# Mutating an antibody Fv against a BrnT family toxin

Our target is a BrnT family toxin from Chloroflexota: MKIEELEWDDQNIEHIAKHEVTPQEVEDVCFGLHISQRVGERRHVLSGQSSAGKYLNVVVERLGGQRFRPITAFEMSDNYKRTYKKRLRGKGGT

Here is the starting Fv, numbered sequentially along each chain: VH: QVQLVQSGAEVKKPGASVKVSCKAFGYTFTDYLIHWVRQAPGQGLEWVGWIMPEVDLTNYAQKFQGRVTMTRDTSISTAYMELSRLRSDDTAVYYCARTRSSFSFFEPFPYWGQGTMVTVSS VL: DIQMTQSPSSVSASVGDRVTIACRASQSIGNDLNWYQQRPGKAPQLLIYAASKLQSGVPSRFSGSGSGTDFTLTINSLQPEDFATYYCQQSSGNPATFGGGTKLEIK

The predicted pose of the binder on its target:
């Protein structure tokens, strides 16, 4: 899924900090290689890795065009990491 | 020990609304998604939607979009599902269920409420 | 949405039999396939997750296998208490979807 811009404010920065996730780690996933799934009318889960290799799920909401707002982010479960790695190696990608 | 306790059976007329509650015990309520699944008499399981209580984020099956609202009250560890404009084919047992892992989508459901029978009849 | 097809829709078997139930996904789901048992009048109970992992407290006569699109639940040495309906469910994508169910009747 193509993302060109993320909107940050104090609320979403503080929220992801509860999960020990930084805005840079969210940006690494959103602007890098990821798998996406739609979870609502304007919401998506992006699955990917930070530059340091941390496995993350990031929830974003589309604001218009390719501009999105991060809602929350957290580490993948161990079970999902295995599924994610398999899909990323060329069997999935939606 | 994890437990989900649902509100009691409801009998409604067509056109009314119903609100089912699901109170969580034995875990941090805001850490896990709550799914809602219904089962019409003699039928299979049908997913209605989920709520992520931490951020009040919801996702509904297309079939229910516009008629279902999922909410929560984190102060009493309770999730709610409200279904409006009821029809006779909304007669079903409605279950809440919790995901296996905290802060995780794409999970099995190891914990279920006991179910709430909703009967819609003239 | 990922569609889940279960077969057969019902099966009759005797105590001690080996029963096999199939589940097929409309696209690859890796091993994100779960099995539930539902006894009459009760909520579903998780039996197997991640295609083959046994949920705590589930008897070892239950086993799961498969990956990708084709999955199987096997009950070895069927017992009277295994009379129930069995559902598969994928948890690889949103929304999580269930198979149509397989009703197991004990002769």
């Amino acid at each position: 899924m193509k993302i060109e811009e993320l909107e940050w404010d104090d609320q979403n920065i503080e929220h992801i900090a509860k999960h020990e996730v930084t805005p840079q780690e969210v940006e690494d996933v959103c602007f890098g290689l990821h798998i996406s799934q739609r979870v609502g009318e304007r919401r998506h889960v992006l699955s990917g890795q930070s530059s340091a290799g941390k496995y993350l799920n990031v929830v974003v909401e589309r604001l218009g065009g390719q501009r999105f707002r991060p809602i929350t982010a957290f580490e993948m479960s161990d079970n999902y990491k295995r599924t994610y790695k398999k899909r990323l190696r060329g069997k999935g990608g939606t | 020990q994890v437990q989900l306790v649902q509100s009691g059976a409801e009998v409604k007329k067509p056109g009314a609304s119903v609100k089912v509650s699901c109170k969580a015990f034995g875990y941090t309520f805001t850490d896990y998604l709550i799914h809602w699944v219904r089962q019409a008499p003699g039928q299979g399981l049908e997913w209605v939607g989920w709520i992520m209580p931490e951020v009040d984020l919801t996702n509904y099956a297309q079939k229910f979009q516009g008629r279902v609202t999922m909410t929560r009250d984190t102060s009493i560890s309770t999730a709610y599902m409200e279904l409006s404009r009821l029809r006779s084919d909304d007669t079903a047992v409605y279950y809440c269920a919790r995901t296996r892992s905290s802060f995780s989508f794409f999970e099995p459901f190891p914990y279920w409420g006991q179910g709430t029978m909703v009967t819609v009849s003239s | 949405d990922i569609q889940m097809t279960q077969s057969p829709s019902s099966v009759s078997a005797s105590v001690g039999d080996r029963v096999t139930i199939a589940c097929r996904a409309s696209q690859s789901i890796g091993n994100d396939l779960n099995w539930y048992q539902q006894r009459p009048g009760k909520a579903p109970q998780l039996l197997i997750y991640a295609a083959s992992k046994l949920q705590s407290g589930v008897p070892s006569r239950f086993s799961g296998s498969g990956s990708g699109t084709d999955f199987t639940l096997t009950i070895n040495s069927l017992q009277p208490e295994d009379f129930a309906t069995y559902y598969c469910q994928q948890s690889s994508g949103n929304p999580a979807t269930f198979g149509g169910g397989t009703k197991l009747e004990i002769k």

Nothing here rests on a binding measurement; every structure and every outcome is a prediction.

## Heavy-chain F106Y and light-chain D32Y

We begin with heavy-chain F106Y and light-chain D32Y, and the mutant comes out far behind the starting design in the prediction. Originally, Phe106 rests against the toxin's Gln37 and Tyr80, while Asp32 hydrogen-bonds to toxin Thr83. The tyrosines may be too bulky, but the mutant cannot be placed reliably, so we cannot tell. The starting design remains the incumbent, our best so far.

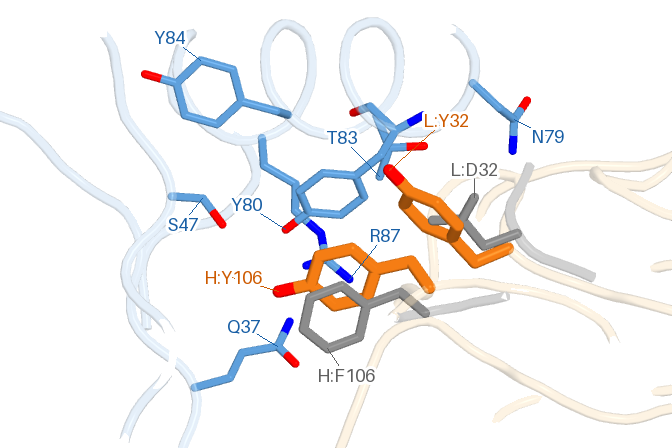
Heavy-chain F106Y and light-chain D32Y are overlaid on the earlier pose, with old side chains gray, new ones orange, and toxin residues, including Gln37, Tyr80 and Thr83, blue. Here and below, any dashes link polar atoms that lie close in one sampled model; only those that persist from model to model count as bonds in the text.

## Heavy-chain F106N and E107D

Now take heavy-chain F106N with E107D: the modelled interaction gets stronger. Asn106 gives up the contact with toxin Gln37 but keeps Tyr80, and it hydrogen-bonds to the toxin's Thr83 and, through its own backbone, Asn79. Residue 107 merely shifts from grazing toxin Ser77 to grazing Asn79. A small amide plausibly suits this polar patch, though the mutations are not tested separately. We carry both forward.

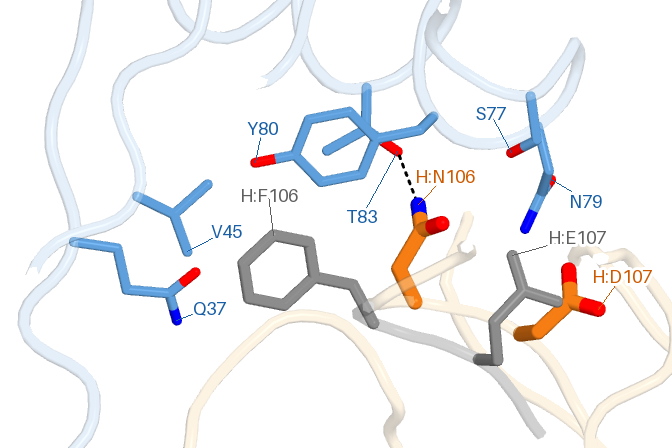
Heavy-chain F106N and E107D appear with toxin Gln37, Ser77, Asn79, Tyr80 and Thr83.

## Heavy-chain D56G and F103I

Heavy-chain D56G plus F103I is computed to be strongly unfavorable against the new incumbent. Phe103 lies against toxin His19 and Phe74; isoleucine keeps Phe74 but trades His19 for Tyr80. Gly56 loses a faint contact with toxin Arg43. The pose shifts, and heavy-chain Glu54 loses its hydrogen bond to toxin His15. Either the missing ring or a more flexible loop could be responsible.

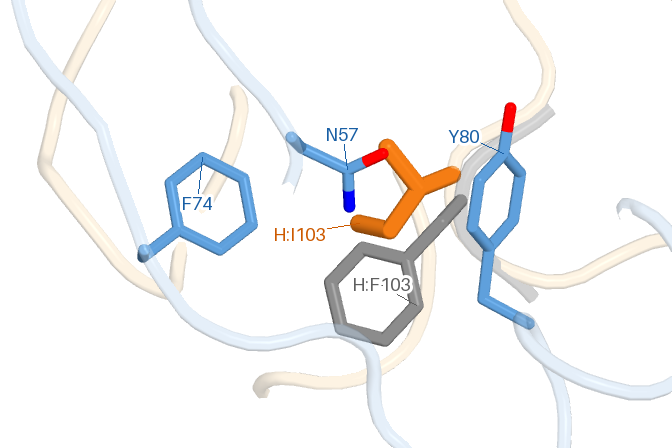
Heavy-chain F103I is shown with toxin Asn57, Phe74 and Tyr80, the old binder overlaid on the new pose.

## Heavy-chain D107Y and light-chain N94L

With heavy-chain D107Y and light-chain N94L, the modelled interaction gets much weaker. Leu94 settles against toxin Gln37, which asparagine only brushes, but Tyr107 finds no lasting partner. New hydrogen bonds appear elsewhere, yet toxin Thr83 loses those from heavy-chain Asn106 and light-chain Asp32, and toxin Ser77 loses its bond with heavy-chain Ser104. These losses may outweigh the gains.

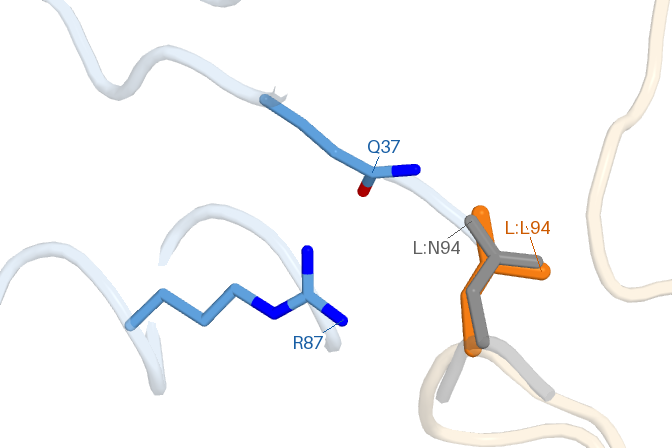
Light-chain N94L is shown with toxin Gln37 and Arg87, the old binder overlaid on the new pose.

## Heavy-chain E54N and light-chain S92E

The mutant carrying heavy-chain E54N and light-chain S92E falls far behind in the prediction. Glu54 hydrogen-bonds to toxin His15 and His19, whereas the shorter, neutral asparagine only skims toxin Phe74. Ser92's backbone bond to toxin Arg87 also goes, and the antibody sits differently. Reaching both histidines may take glutamate's length and charge.

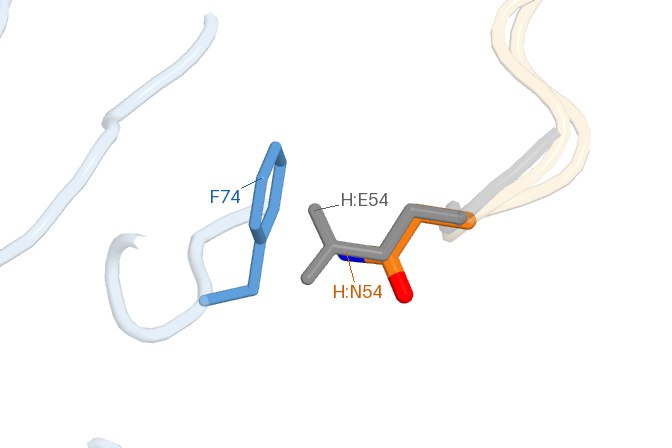
Heavy-chain E54N appears beside toxin Phe74, with the old binder superimposed on the new pose.

## Heavy-chain F103Y and light-chain D32N

What about heavy-chain F103Y with light-chain D32N? This pair is computed to be highly unfavorable. Tyr103 keeps the ring contacts with toxin His19 and Phe74. Asn32, however, loses aspartate's hydrogen bond to toxin Thr83, and light-chain Ser92 loses its bond to toxin Arg87. That suggests a light-chain cost, without clearing the added hydroxyl.

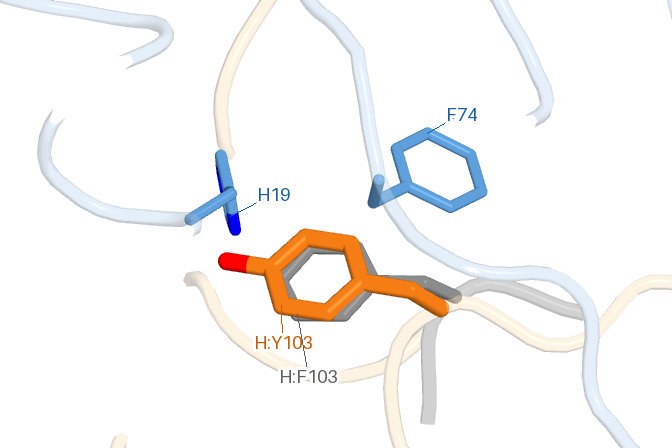
Heavy-chain F103Y is drawn with toxin His19 and Phe74.

## Heavy-chain M52Y and T58Y

Heavy-chain M52Y and T58Y together make the modelled interaction far weaker. Their own contacts hardly change: residue 52 still leans on toxin Phe74, and residue 58 still grazes toxin Val39 and Gly40. But their heavy-chain neighbors rearrange. Despite gains elsewhere, Glu54 and Phe103 lose their packing against the toxin's His15 and His19 respectively, perhaps to accommodate the larger side chains.

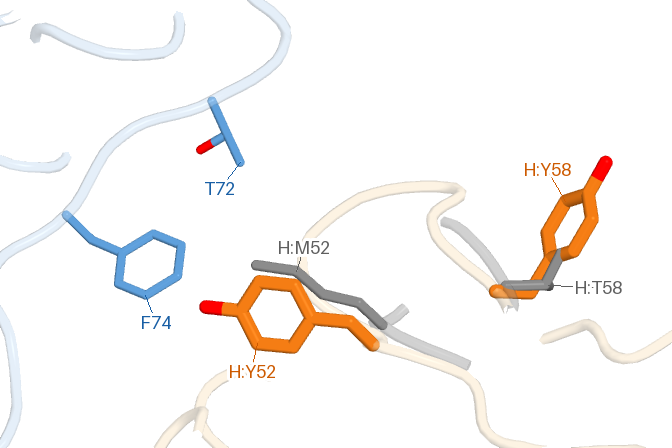
Heavy-chain M52Y and T58Y appear with toxin Thr72 and Phe74.

## Light-chain D32H and G93Y

Next come light-chain D32H and G93Y, and the prediction puts them far behind the incumbent. Neither new ring holds a contact with the toxin. Asp32's bond to toxin Thr83 disappears, as do those from heavy-chain Glu54 and Ser104 to toxin His15 and Ser77. Added bulk here may disturb how both chains sit.

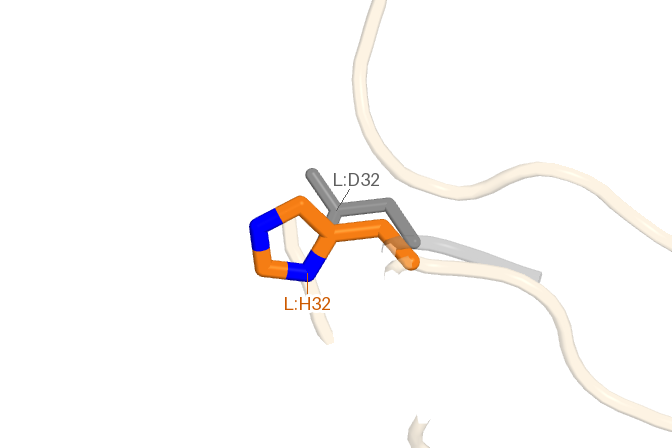
Light-chain D32H is shown with the old binder overlaid on the new pose and no toxin residue near enough to draw.

## Light-chain D32S and N94L

Light-chain D32S with N94L leaves the modelled interaction about unchanged. Ser32 hydrogen-bonds to toxin Asn79 in place of Thr83, and Leu94, like the asparagine before it, makes only glancing contacts. One polar contact may be compensating for another. We keep the incumbent.

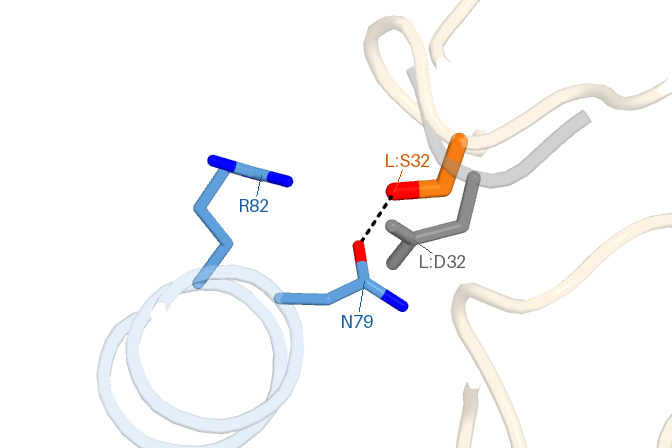
Light-chain D32S appears with toxin Asn79 and Arg82, the old binder superimposed on the new pose.

## Heavy-chain S101D and light-chain D32S

Combine heavy-chain S101D with light-chain D32S, and the mutant comes out behind in the prediction. Residue 101 only brushes toxin Ser77, before and after. This time Ser32 loses the bond to toxin Thr83 without replacing it, and heavy-chain Asn106 stops packing against toxin Asn79. Those uncompensated losses could explain the setback.

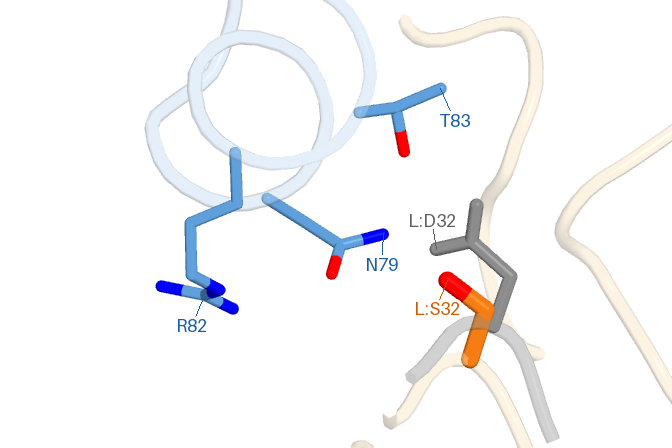
Light-chain D32S is drawn with toxin Asn79, Arg82 and Thr83.

## Light-chain G30I and N94L

Light-chain G30I with N94L is computed to be favorable. Where glycine scarcely reaches toxin Lys86, Ile30 lies against both that lysine and toxin Thr83. Leu94 turns a marginal contact with toxin Gln37 into packing. Even polar residues offer carbon surface, and these aliphatic side chains probably cover it. Both mutations join the incumbent.

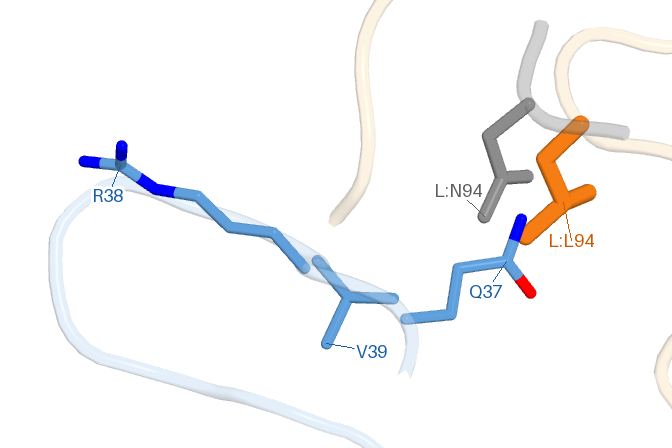
Light-chain N94L is shown with toxin Gln37, Arg38 and Val39.

## Heavy-chain E54K and V55L

With heavy-chain E54K and V55L, the mutant lands far behind in the prediction. In the incumbent, Glu54 bonds to toxin His15, His19 and now Thr72, while Val55 rests on toxin Ile71 and Thr72. The mutant has no dependable pose, but reversing the charge and replacing an acceptor with a donor would be expected to disrupt that network.

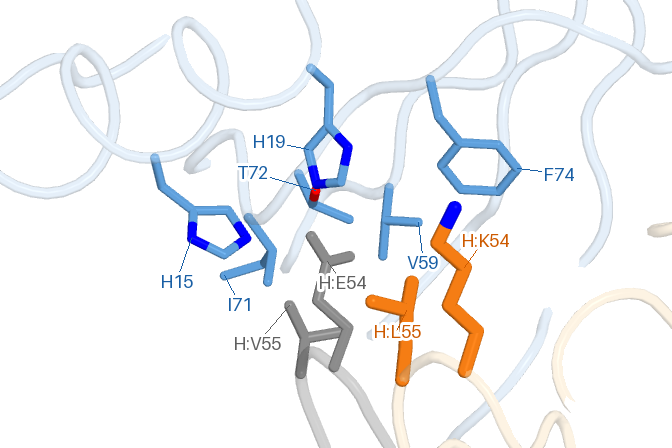
Heavy-chain E54K and V55L appear with toxin His15, His19, Ile71 and Thr72.

## Heavy-chain E54T and light-chain S92E

Heavy-chain E54T alongside light-chain S92E is computed to be very unfavorable. Again, the placement is too uncertain to read new contacts. Threonine is probably too short to bridge the toxin's histidines as Glu54 does, although replacing Ser92, whose backbone bonds to toxin Arg87, may also contribute.

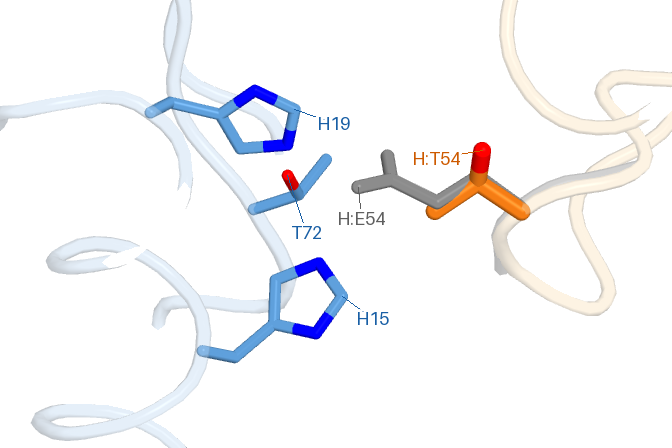
Heavy-chain E54T is overlaid on the earlier pose, beside toxin His15, His19 and Thr72.

## Heavy-chain S102P and light-chain S92F

Heavy-chain S102P and light-chain S92F come out about level with the incumbent in the prediction. Pro102 just reaches toxin Ser77, where serine has no stable contact. Phe92 exchanges the backbone bond to toxin Arg87 for packing against the toxin's Thr83 and Arg87, possibly an even trade. The incumbent stays.

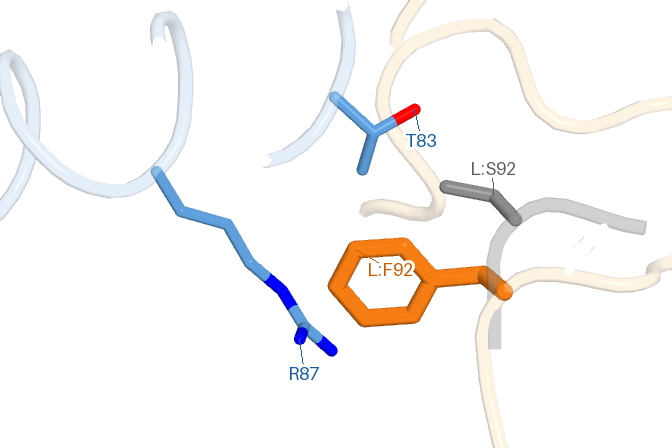
Light-chain S92F is drawn with toxin Thr83 and Arg87.

## Heavy-chain S102P and light-chain P95R

Pair heavy-chain S102P with light-chain P95R, and the modelled interaction gets stronger. Neither position steadily touches the toxin, before or after, and heavy-chain Asn106 even loses a hydrogen bond to toxin Asn79. The contacts do not explain this result; adding one proline and removing another might alter loop shape. Both mutations are kept.

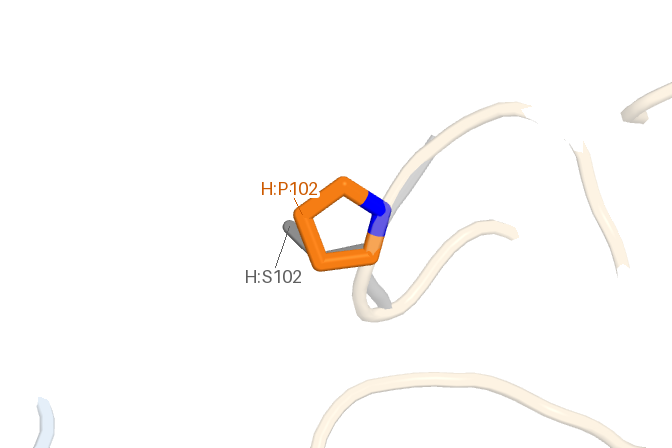
Heavy-chain S102P is shown, with no toxin residue close enough to draw.

## What this toxin wants from a binder

That last mutant is our best overall, far ahead of the start in the prediction. It carries heavy-chain S102P, F106N and E107D, and light-chain G30I, N94L and P95R.

Here is its sequence: VH: QVQLVQSGAEVKKPGASVKVSCKAFGYTFTDYLIHWVRQAPGQGLEWVGWIMPEVDLTNYAQKFQGRVTMTRDTSISTAYMELSRLRSDDTAVYYCARTRSPFSFNDPFPYWGQGTMVTVSS VL: DIQMTQSPSSVSASVGDRVTIACRASQSIINDLNWYQQRPGKAPQLLIYAASKLQSGVPSRFSGSGSGTDFTLTINSLQPEDFATYYCQQSSGLRATFGGGTKLEIK

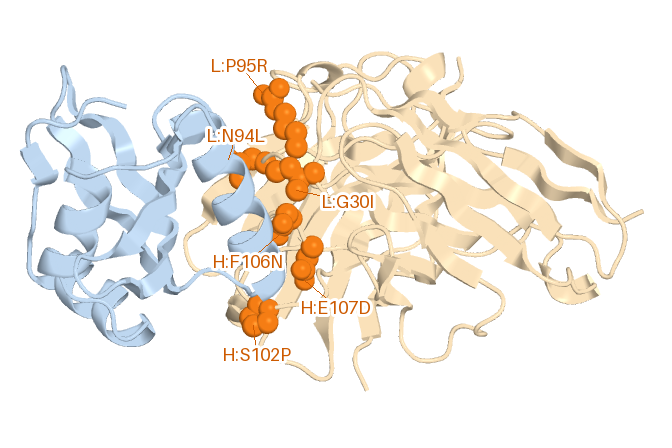
The whole final complex shows the toxin in pale blue and the antibody in pale orange, with side chains that differ from the start as orange spheres.

On the heavy chain, the predictions favor glutamate at 54, bonding to toxin His15, His19 and Thr72. They favor hydrophobic cover for the toxin's strands: Met52, Phe103 and Phe105 surround toxin Phe74, while the antibody's Val55 and Leu57 meet toxin Ile71 and Val59 respectively. At 106, the preferred design has a small polar asparagine facing the toxin helix that bears Asn79, Tyr80 and Thr83.

On the light chain, they favor aliphatic side chains at 30 and 94, against toxin Lys86 and Gln37, and a compact hydrogen-bonding residue at 32, most dependably aspartate. Light-chain Arg95 and heavy-chain Pro102 appear to help indirectly as a pair.

The predictions argue against replacing heavy-chain Glu54 or Phe103, introducing tyrosines at heavy-chain 52 and 58 or at 107, and placing a ring at light-chain 32 or glutamate at light-chain 92. Because every mutation comes with a partner, each single-position preference remains an inference.